A phenylalanine set in a loop, its aromatic ring offering a broad nonpolar face, is the most distinctive residue of this site on a tyrosine recombinase from Enterobacterales. The rest of the site is made of helices and loops that mix oily and polar side chains.

The target sequence, possibly a single domain of the protein: MPNRRYLTESEVHRLLVAAKQGRNPERDCCLIWMCYIHGCRVSEISHWRLSDVDFASECIYIHRLKNGFSTIHPLYPIEKEVLFSWIAKRSSYKNAESDWVFLSRNGNRISRQVMTPTY

The starting binder, a nanobody of 121 residues: QVQLQESGGGLVQAGGSLRLSCAASRSGIILILMNWYRQPPGMQRELVATIVSGGTTMYADSVKGRFTISRDRARNTVYLQMNSLKPEDTGVYYCNALISGRSSGRLDYYWGQGTQVTVSS

Residues are numbered sequentially along each chain, not by an antibody scheme, and CDR1, CDR2 and CDR3 are the nanobody's variable loops. All structures and binding changes here come from computer prediction, not from laboratory measurement. Each step makes one or more swaps in the best design so far and is compared with it.

How does asparagine in place of Thr56, with lysine in place of Tyr109, alter the way the binder recognises the target? Predicted recognition worsens sharply. Beforehand, Thr56 in CDR2 rests on the target's Phe84, while Tyr109 in CDR3 hydrogen-bonds to the backbone of target Ala96 and lies against Glu97. The variant has no reliable bound position. Asparagine is more polar and lysine lacks a flat ring, so either swap could be responsible.

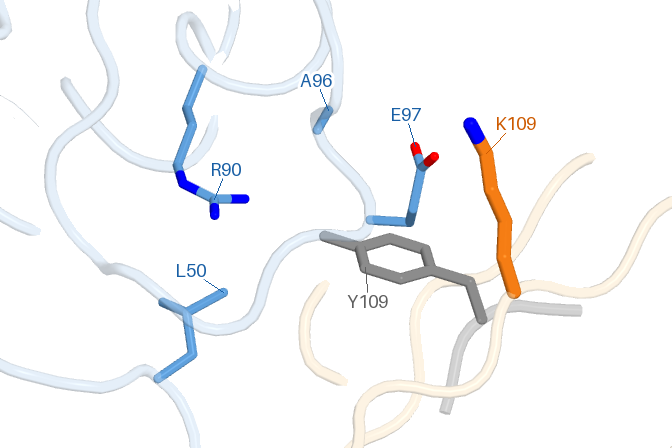
Lysine in place of Tyr109, with the old side chain gray, the new one orange, and target Leu50, Arg90, Ala96 and Glu97 blue. The close-ups each come from a single predicted structure, whose polar contacts are dashed; the text goes by what most predictions agree on, which may be fewer bonds.

What does valine in place of Ile32 do to the strength of the complex? It is predicted to weaken it greatly. Ile32 in CDR1 leans on the target's Phe55. Valine is one carbon smaller, and with it the binder cannot be placed with confidence. The starting design may need that extra bulk against the ring.

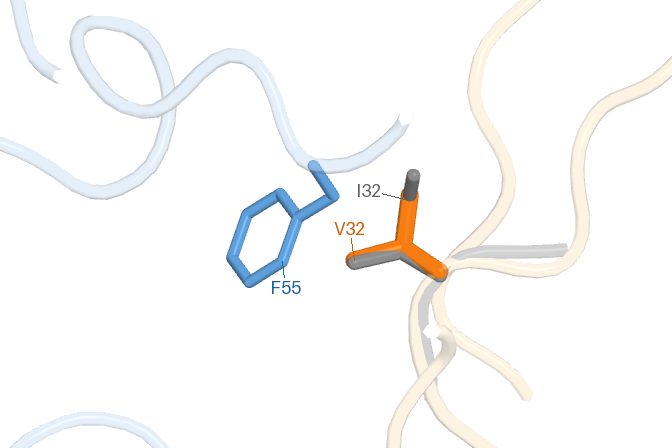
Valine in place of Ile32, beside target Phe55.

Does threonine in place of Leu107 tend to improve or spoil binding? It is expected to spoil it badly. Leu107 in CDR3 covers the target's Leu50 and Ser51. Threonine is shorter and carries a hydroxyl, so it plausibly gives up nonpolar contact that this design relies on, though the variant's placement is too uncertain to show this.

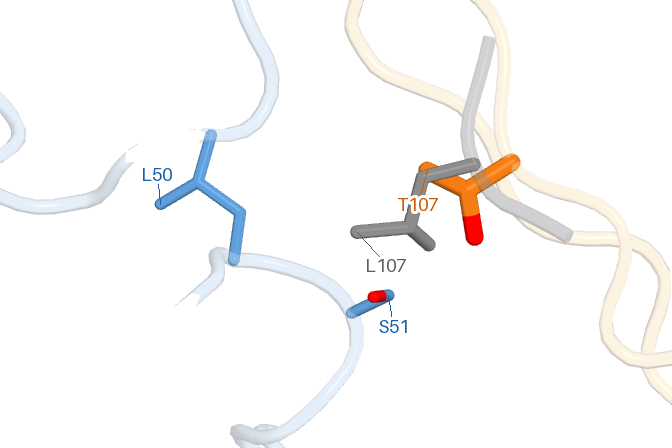
Threonine in place of Leu107, with target Leu50 and Ser51.

Does the variant with asparagine in place of Tyr109 hold on to the target more tightly? Seemingly not; its modelled grip loosens a great deal. No dependable complex emerges. A short amide probably cannot both reach the backbone of target Ala96 and lie along Glu97 as the tyrosine does. Since this swap comes alone, it shows that position 109 matters in its own right.

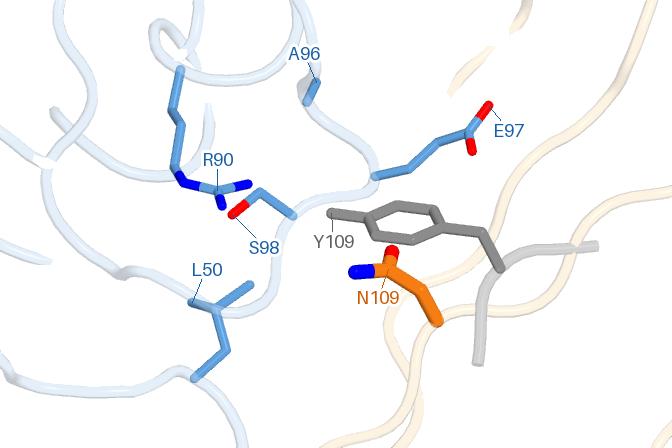
Asparagine in place of Tyr109, among target Leu50, Arg90, Ala96, Glu97 and Ser98.

What is the binding consequence of threonine in place of Leu31 plus glutamate in place of Met58? Decline, and the predicted drop is large. Leu31 in CDR1 has no consistent contact, whereas Met58 in CDR2 lies across the target's Ala88 and Lys89. Glutamate might seem a natural partner for that lysine, but the variant finds no settled position. A charge may sit poorly against the alanine, although the CDR1 swap could also contribute.

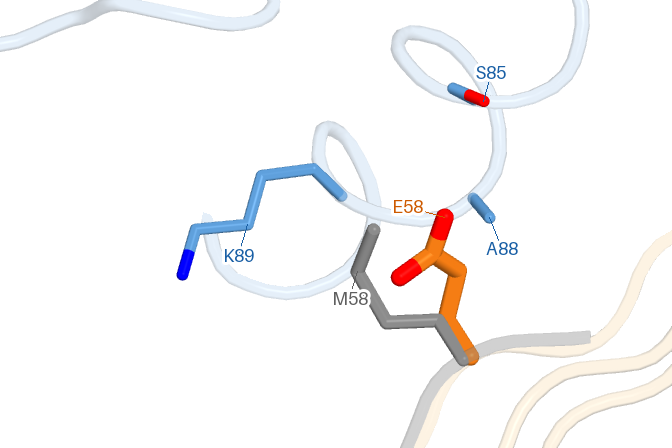
Glutamate in place of Met58, near target Ser85, Ala88 and Lys89.

Is this binder improved by glutamine in place of Leu33 and lysine in place of Asn96? It appears not; computed binding is far worse. Leu33 in CDR1 meets the target's Ile87, and Asn96 in CDR3 only grazes target Glu97. The new contacts cannot be read reliably. Glutamine may disrupt an oily pairing, or the long lysine may fit badly, and this step cannot separate the two.

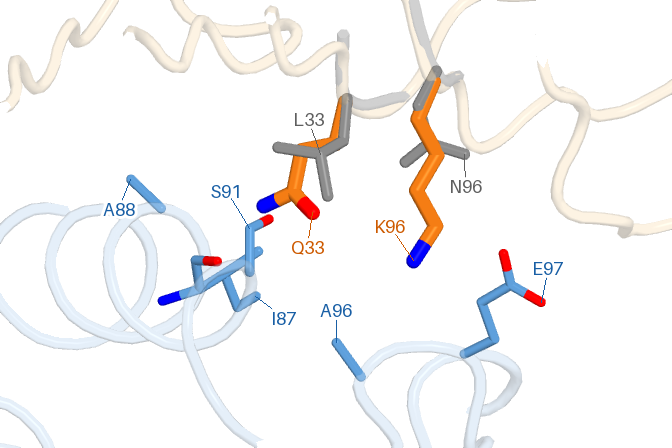
Glutamine in place of Leu33 and lysine in place of Asn96, with target Ile87, Ala88, Ser91, Ala96 and Glu97.

How does leucine in place of Val52 alter recognition of the target? Recognition is predicted to become much worse. Val52 in CDR2 nestles among the target's Phe55, Phe84 and Ala88. Leucine is also oily, but it is longer and branches farther from the backbone. The variant has no trustworthy docked position, which suggests that shape counts here as well as greasiness.

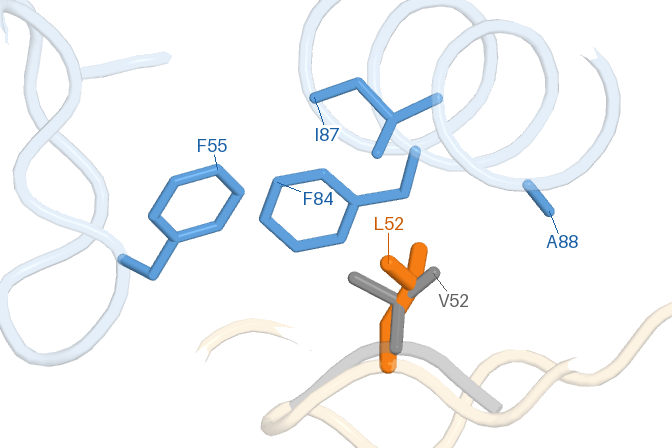
Leucine in place of Val52, among target Phe55, Phe84, Ile87 and Ala88.

What does isoleucine in place of Val52 do to the strength of the complex? It weakens it severely in the prediction. Isoleucine keeps valine's branching and adds just one carbon, yet the binder's position again becomes uncertain. The space beside target Phe55, Phe84 and Ala88 seems to leave little room for growth. The starting nanobody remains the best design so far.

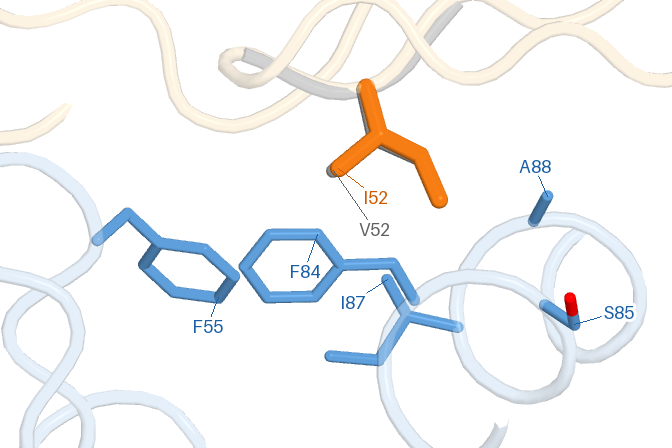
Isoleucine in place of Val52, among target Phe55, Phe84, Ser85, Ile87 and Ala88.

Does tyrosine in place of Ile30, together with threonine in place of Leu107, tend to improve or spoil binding? It tends to improve predicted binding, and both swaps are carried forward. Ile30 in CDR1 makes no lasting contact, but Tyr30 lies against the target's Phe55 and Ala56. Thr107 still touches target Ser51 while giving up Leu50. Elsewhere, the binder's Tyr109 gains a hydrogen bond to target Arg90, and its Thr56 leaves target Phe84.

Because Thr107 alone fares badly, the tyrosine appears to make the difference, probably by bringing a broad ring to the target's loop. Whether the threonine now helps or is merely tolerated is unknown.

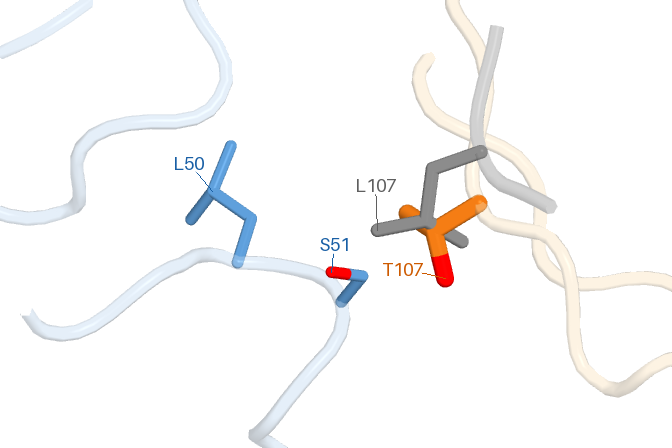
Threonine in place of Leu107, next to target Leu50 and Ser51.

Does the variant with valine in place of Leu98 hold on more tightly? Seemingly not; its grip is expected to be far looser. Leu98 in CDR3 presses on the target's Leu50, which position 107 no longer covers. The shorter valine may fail to reach it, though no clear bound arrangement is available to check. Leucine stays.

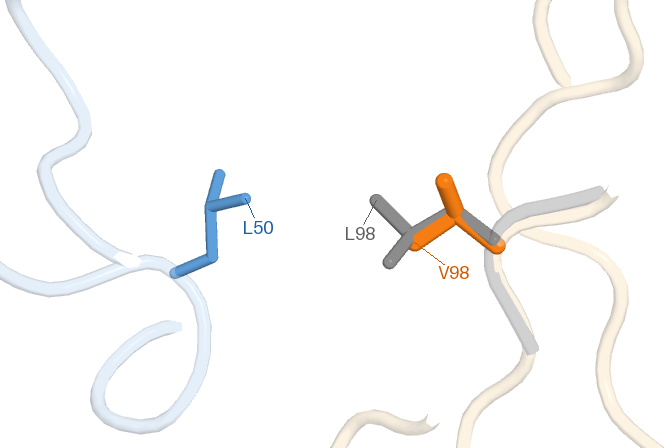
Valine in place of Leu98, beside target Leu50.

Which verdict describes the binding consequence of threonine in place of Tyr109? Decline, computed to be steep. In the best design so far, Tyr109 hydrogen-bonds to the target's Arg90 and rests on Ala96 and Glu97. With threonine, the complex is poorly defined. Threonine has a hydroxyl too, but close to the backbone, so the tyrosine's reach and ring are the likely requirements. That reading also fits the asparagine and lysine variants.

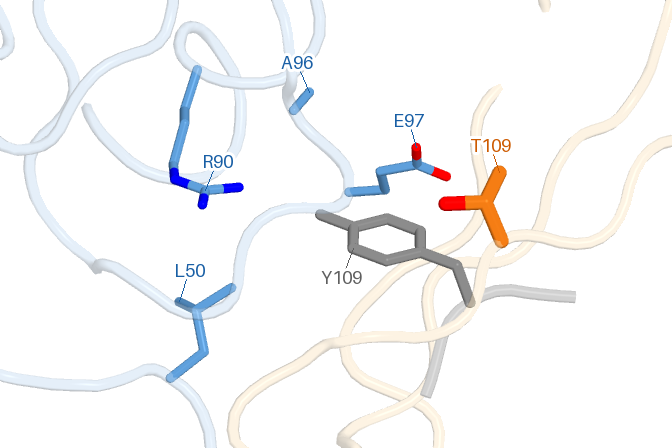
Threonine in place of Tyr109, among target Leu50, Arg90, Ala96 and Glu97.

Is the present binder improved by valine in place of Ile32? It appears so; predicted binding is better, and the swap is kept. Val32 touches the target's Phe55 as isoleucine does. The gains appear at the binder's Thr107, which now hydrogen-bonds to the backbone of target Val53 and also meets Phe55.

The same swap is very costly in the starting design. With Tyr30 and Thr107 present, a smaller side chain may let CDR3 settle closer around the ring. A swap's effect can depend on its neighbours enough to reverse.

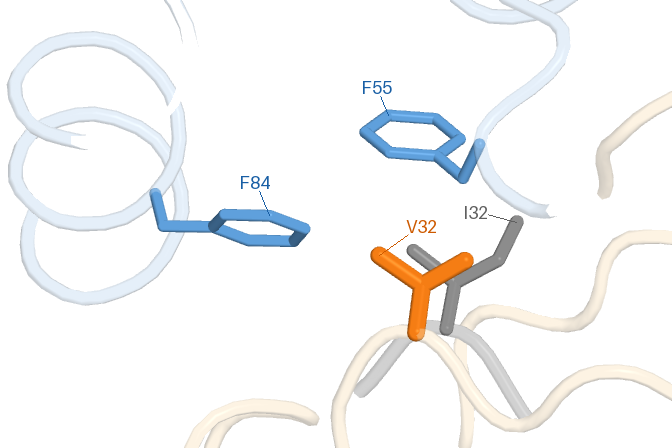
Valine in place of Ile32, with target Phe55 and Phe84.

How does threonine in place of Ser100 alter the way the binder recognises the target? Modelled recognition improves greatly, and this becomes the best design so far. Ser100 in CDR3 only brushes the target's Val53 and Phe55, whereas Thr100 sits against Asp54. Meanwhile the binder's Thr50 eases away from target Ala88. Threonine keeps the hydroxyl and adds a methyl group, which may fill a gap or steady CDR3. The modest change in contacts does not fully explain so large a gain.

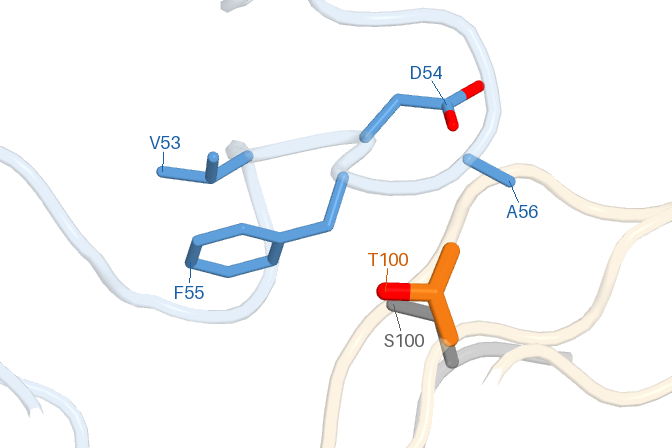
Threonine in place of Ser100, along target Val53, Asp54, Phe55 and Ala56.

What do leucine in place of Val52 and tyrosine in place of Arg102 do to the strength of the complex? They are predicted to weaken it greatly. Leu52 keeps valine's contacts with the target's Phe84 and Ala88, and Tyr102 in CDR3 rests on target Ala56, which the arginine hardly reaches. However, the binder's Met58 comes off target Ala88 and Lys89. That loss along the helix may outweigh the new contact at the loop.

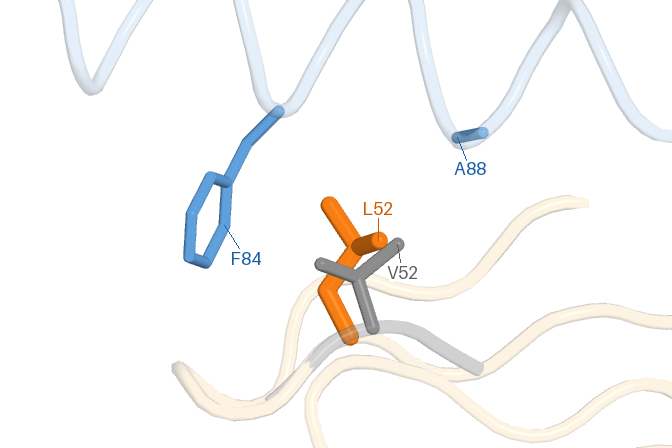
Leucine in place of Val52, against target Phe84 and Ala88.

Does leucine in place of Val52, on its own, tend to improve or spoil binding? It tends to spoil predicted binding, though less than the paired swaps do, which suggests that Tyr102 adds to their cost. Leucine touches target Phe84 and Ala88 just as valine does, so the contacts do not explain the decline. Crowding is a reasonable guess, since every enlargement tried here fares worse. Valine stays.

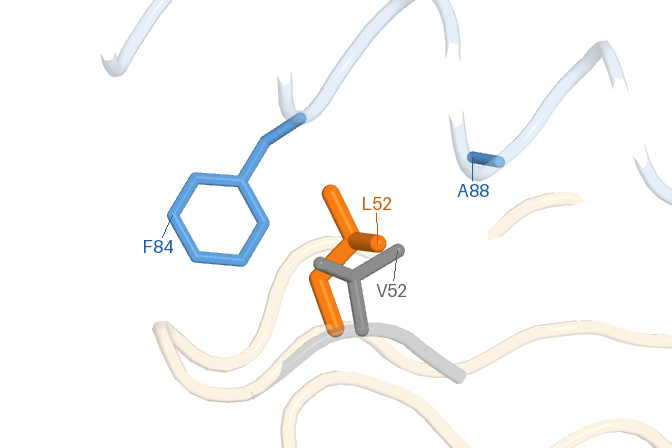
Leucine in place of Val52, with target Phe84 and Ala88.

Does the variant with glutamine in place of Thr50 and serine in place of Gly105 hold on more tightly? Seemingly not; its computed grip loosens drastically. Thr50 in CDR2 lightly touches the target's Ala88 and Ser91, and Gly105 in CDR3 skims target Ser51, Val53 and Asp54. The variant cannot be positioned reliably. Both swaps add bulk close to the target, and losing glycine also restricts the backbone, so either could be at fault.

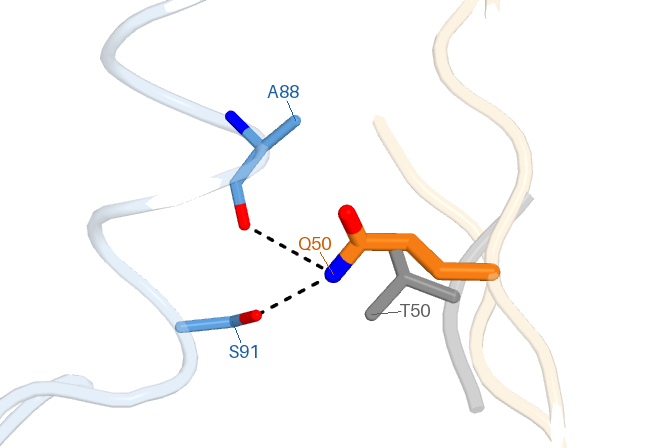
Glutamine in place of Thr50, near target Ala88 and Ser91.

The best design overall carries tyrosine in place of Ile30, valine in place of Ile32, threonine in place of Ser100 and threonine in place of Leu107. It is predicted to bind far better than the start, and its interface is modelled with confidence.

Its sequence: QVQLQESGGGLVQAGGSLRLSCAASRSGIYLVLMNWYRQPPGMQRELVATIVSGGTTMYADSVKGRFTISRDRARNTVYLQMNSLKPEDTGVYYCNALITGRSSGRTDYYWGQGTQVTVSS

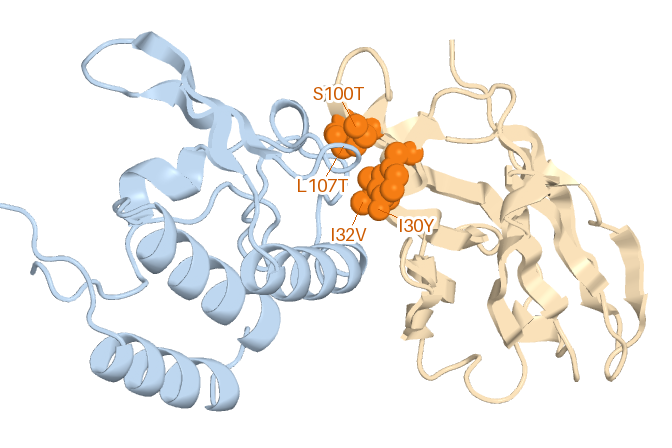
The whole final complex, with the target pale blue, the binder pale orange and the side chains that differ from the start shown as orange spheres.

The predictions favor a binder that closely surrounds the target's Phe55 and follows its loop. An aromatic Tyr30 covers Phe55 and Ala56, and a compact Val32 touches Phe55 and Phe84. Small, branched threonines complete the fit, with Thr100 against target Asp54 and Thr107 meeting Phe55 and bonding to the Val53 backbone. Val32 and Thr107 are favored only in combinations that include Tyr30.

Against the target's helices, the predictions favor nonpolar binder side chains of the right size: Leu33 on Ile87, Val52 on Phe84 and Ala88, Met58 on Ala88 and Lys89, and Leu98 on Leu50. Position 109 is best left as tyrosine, which lies on target Leu50 and Glu97 and hydrogen-bonds to Arg90.

Other modelled contacts go untested by any swap. The binder's Asn35 and framework Tyr37 hydrogen-bond to target Ser91, and framework Leu47 rests on Ser91 and Ser92. Framework Trp111 bonds to target Glu97, while Arg106 in CDR3 bonds to target Ser51 and forms a salt bridge with Asp52.

The predictions argue against enlarging the binder's Val52, shortening Leu98 or taking the ring from Tyr109. With less certainty, because those swaps come in pairs, they also discourage polar replacements for Leu33 and Met58, tyrosine at position 102, and extra bulk at Thr50 and Gly105.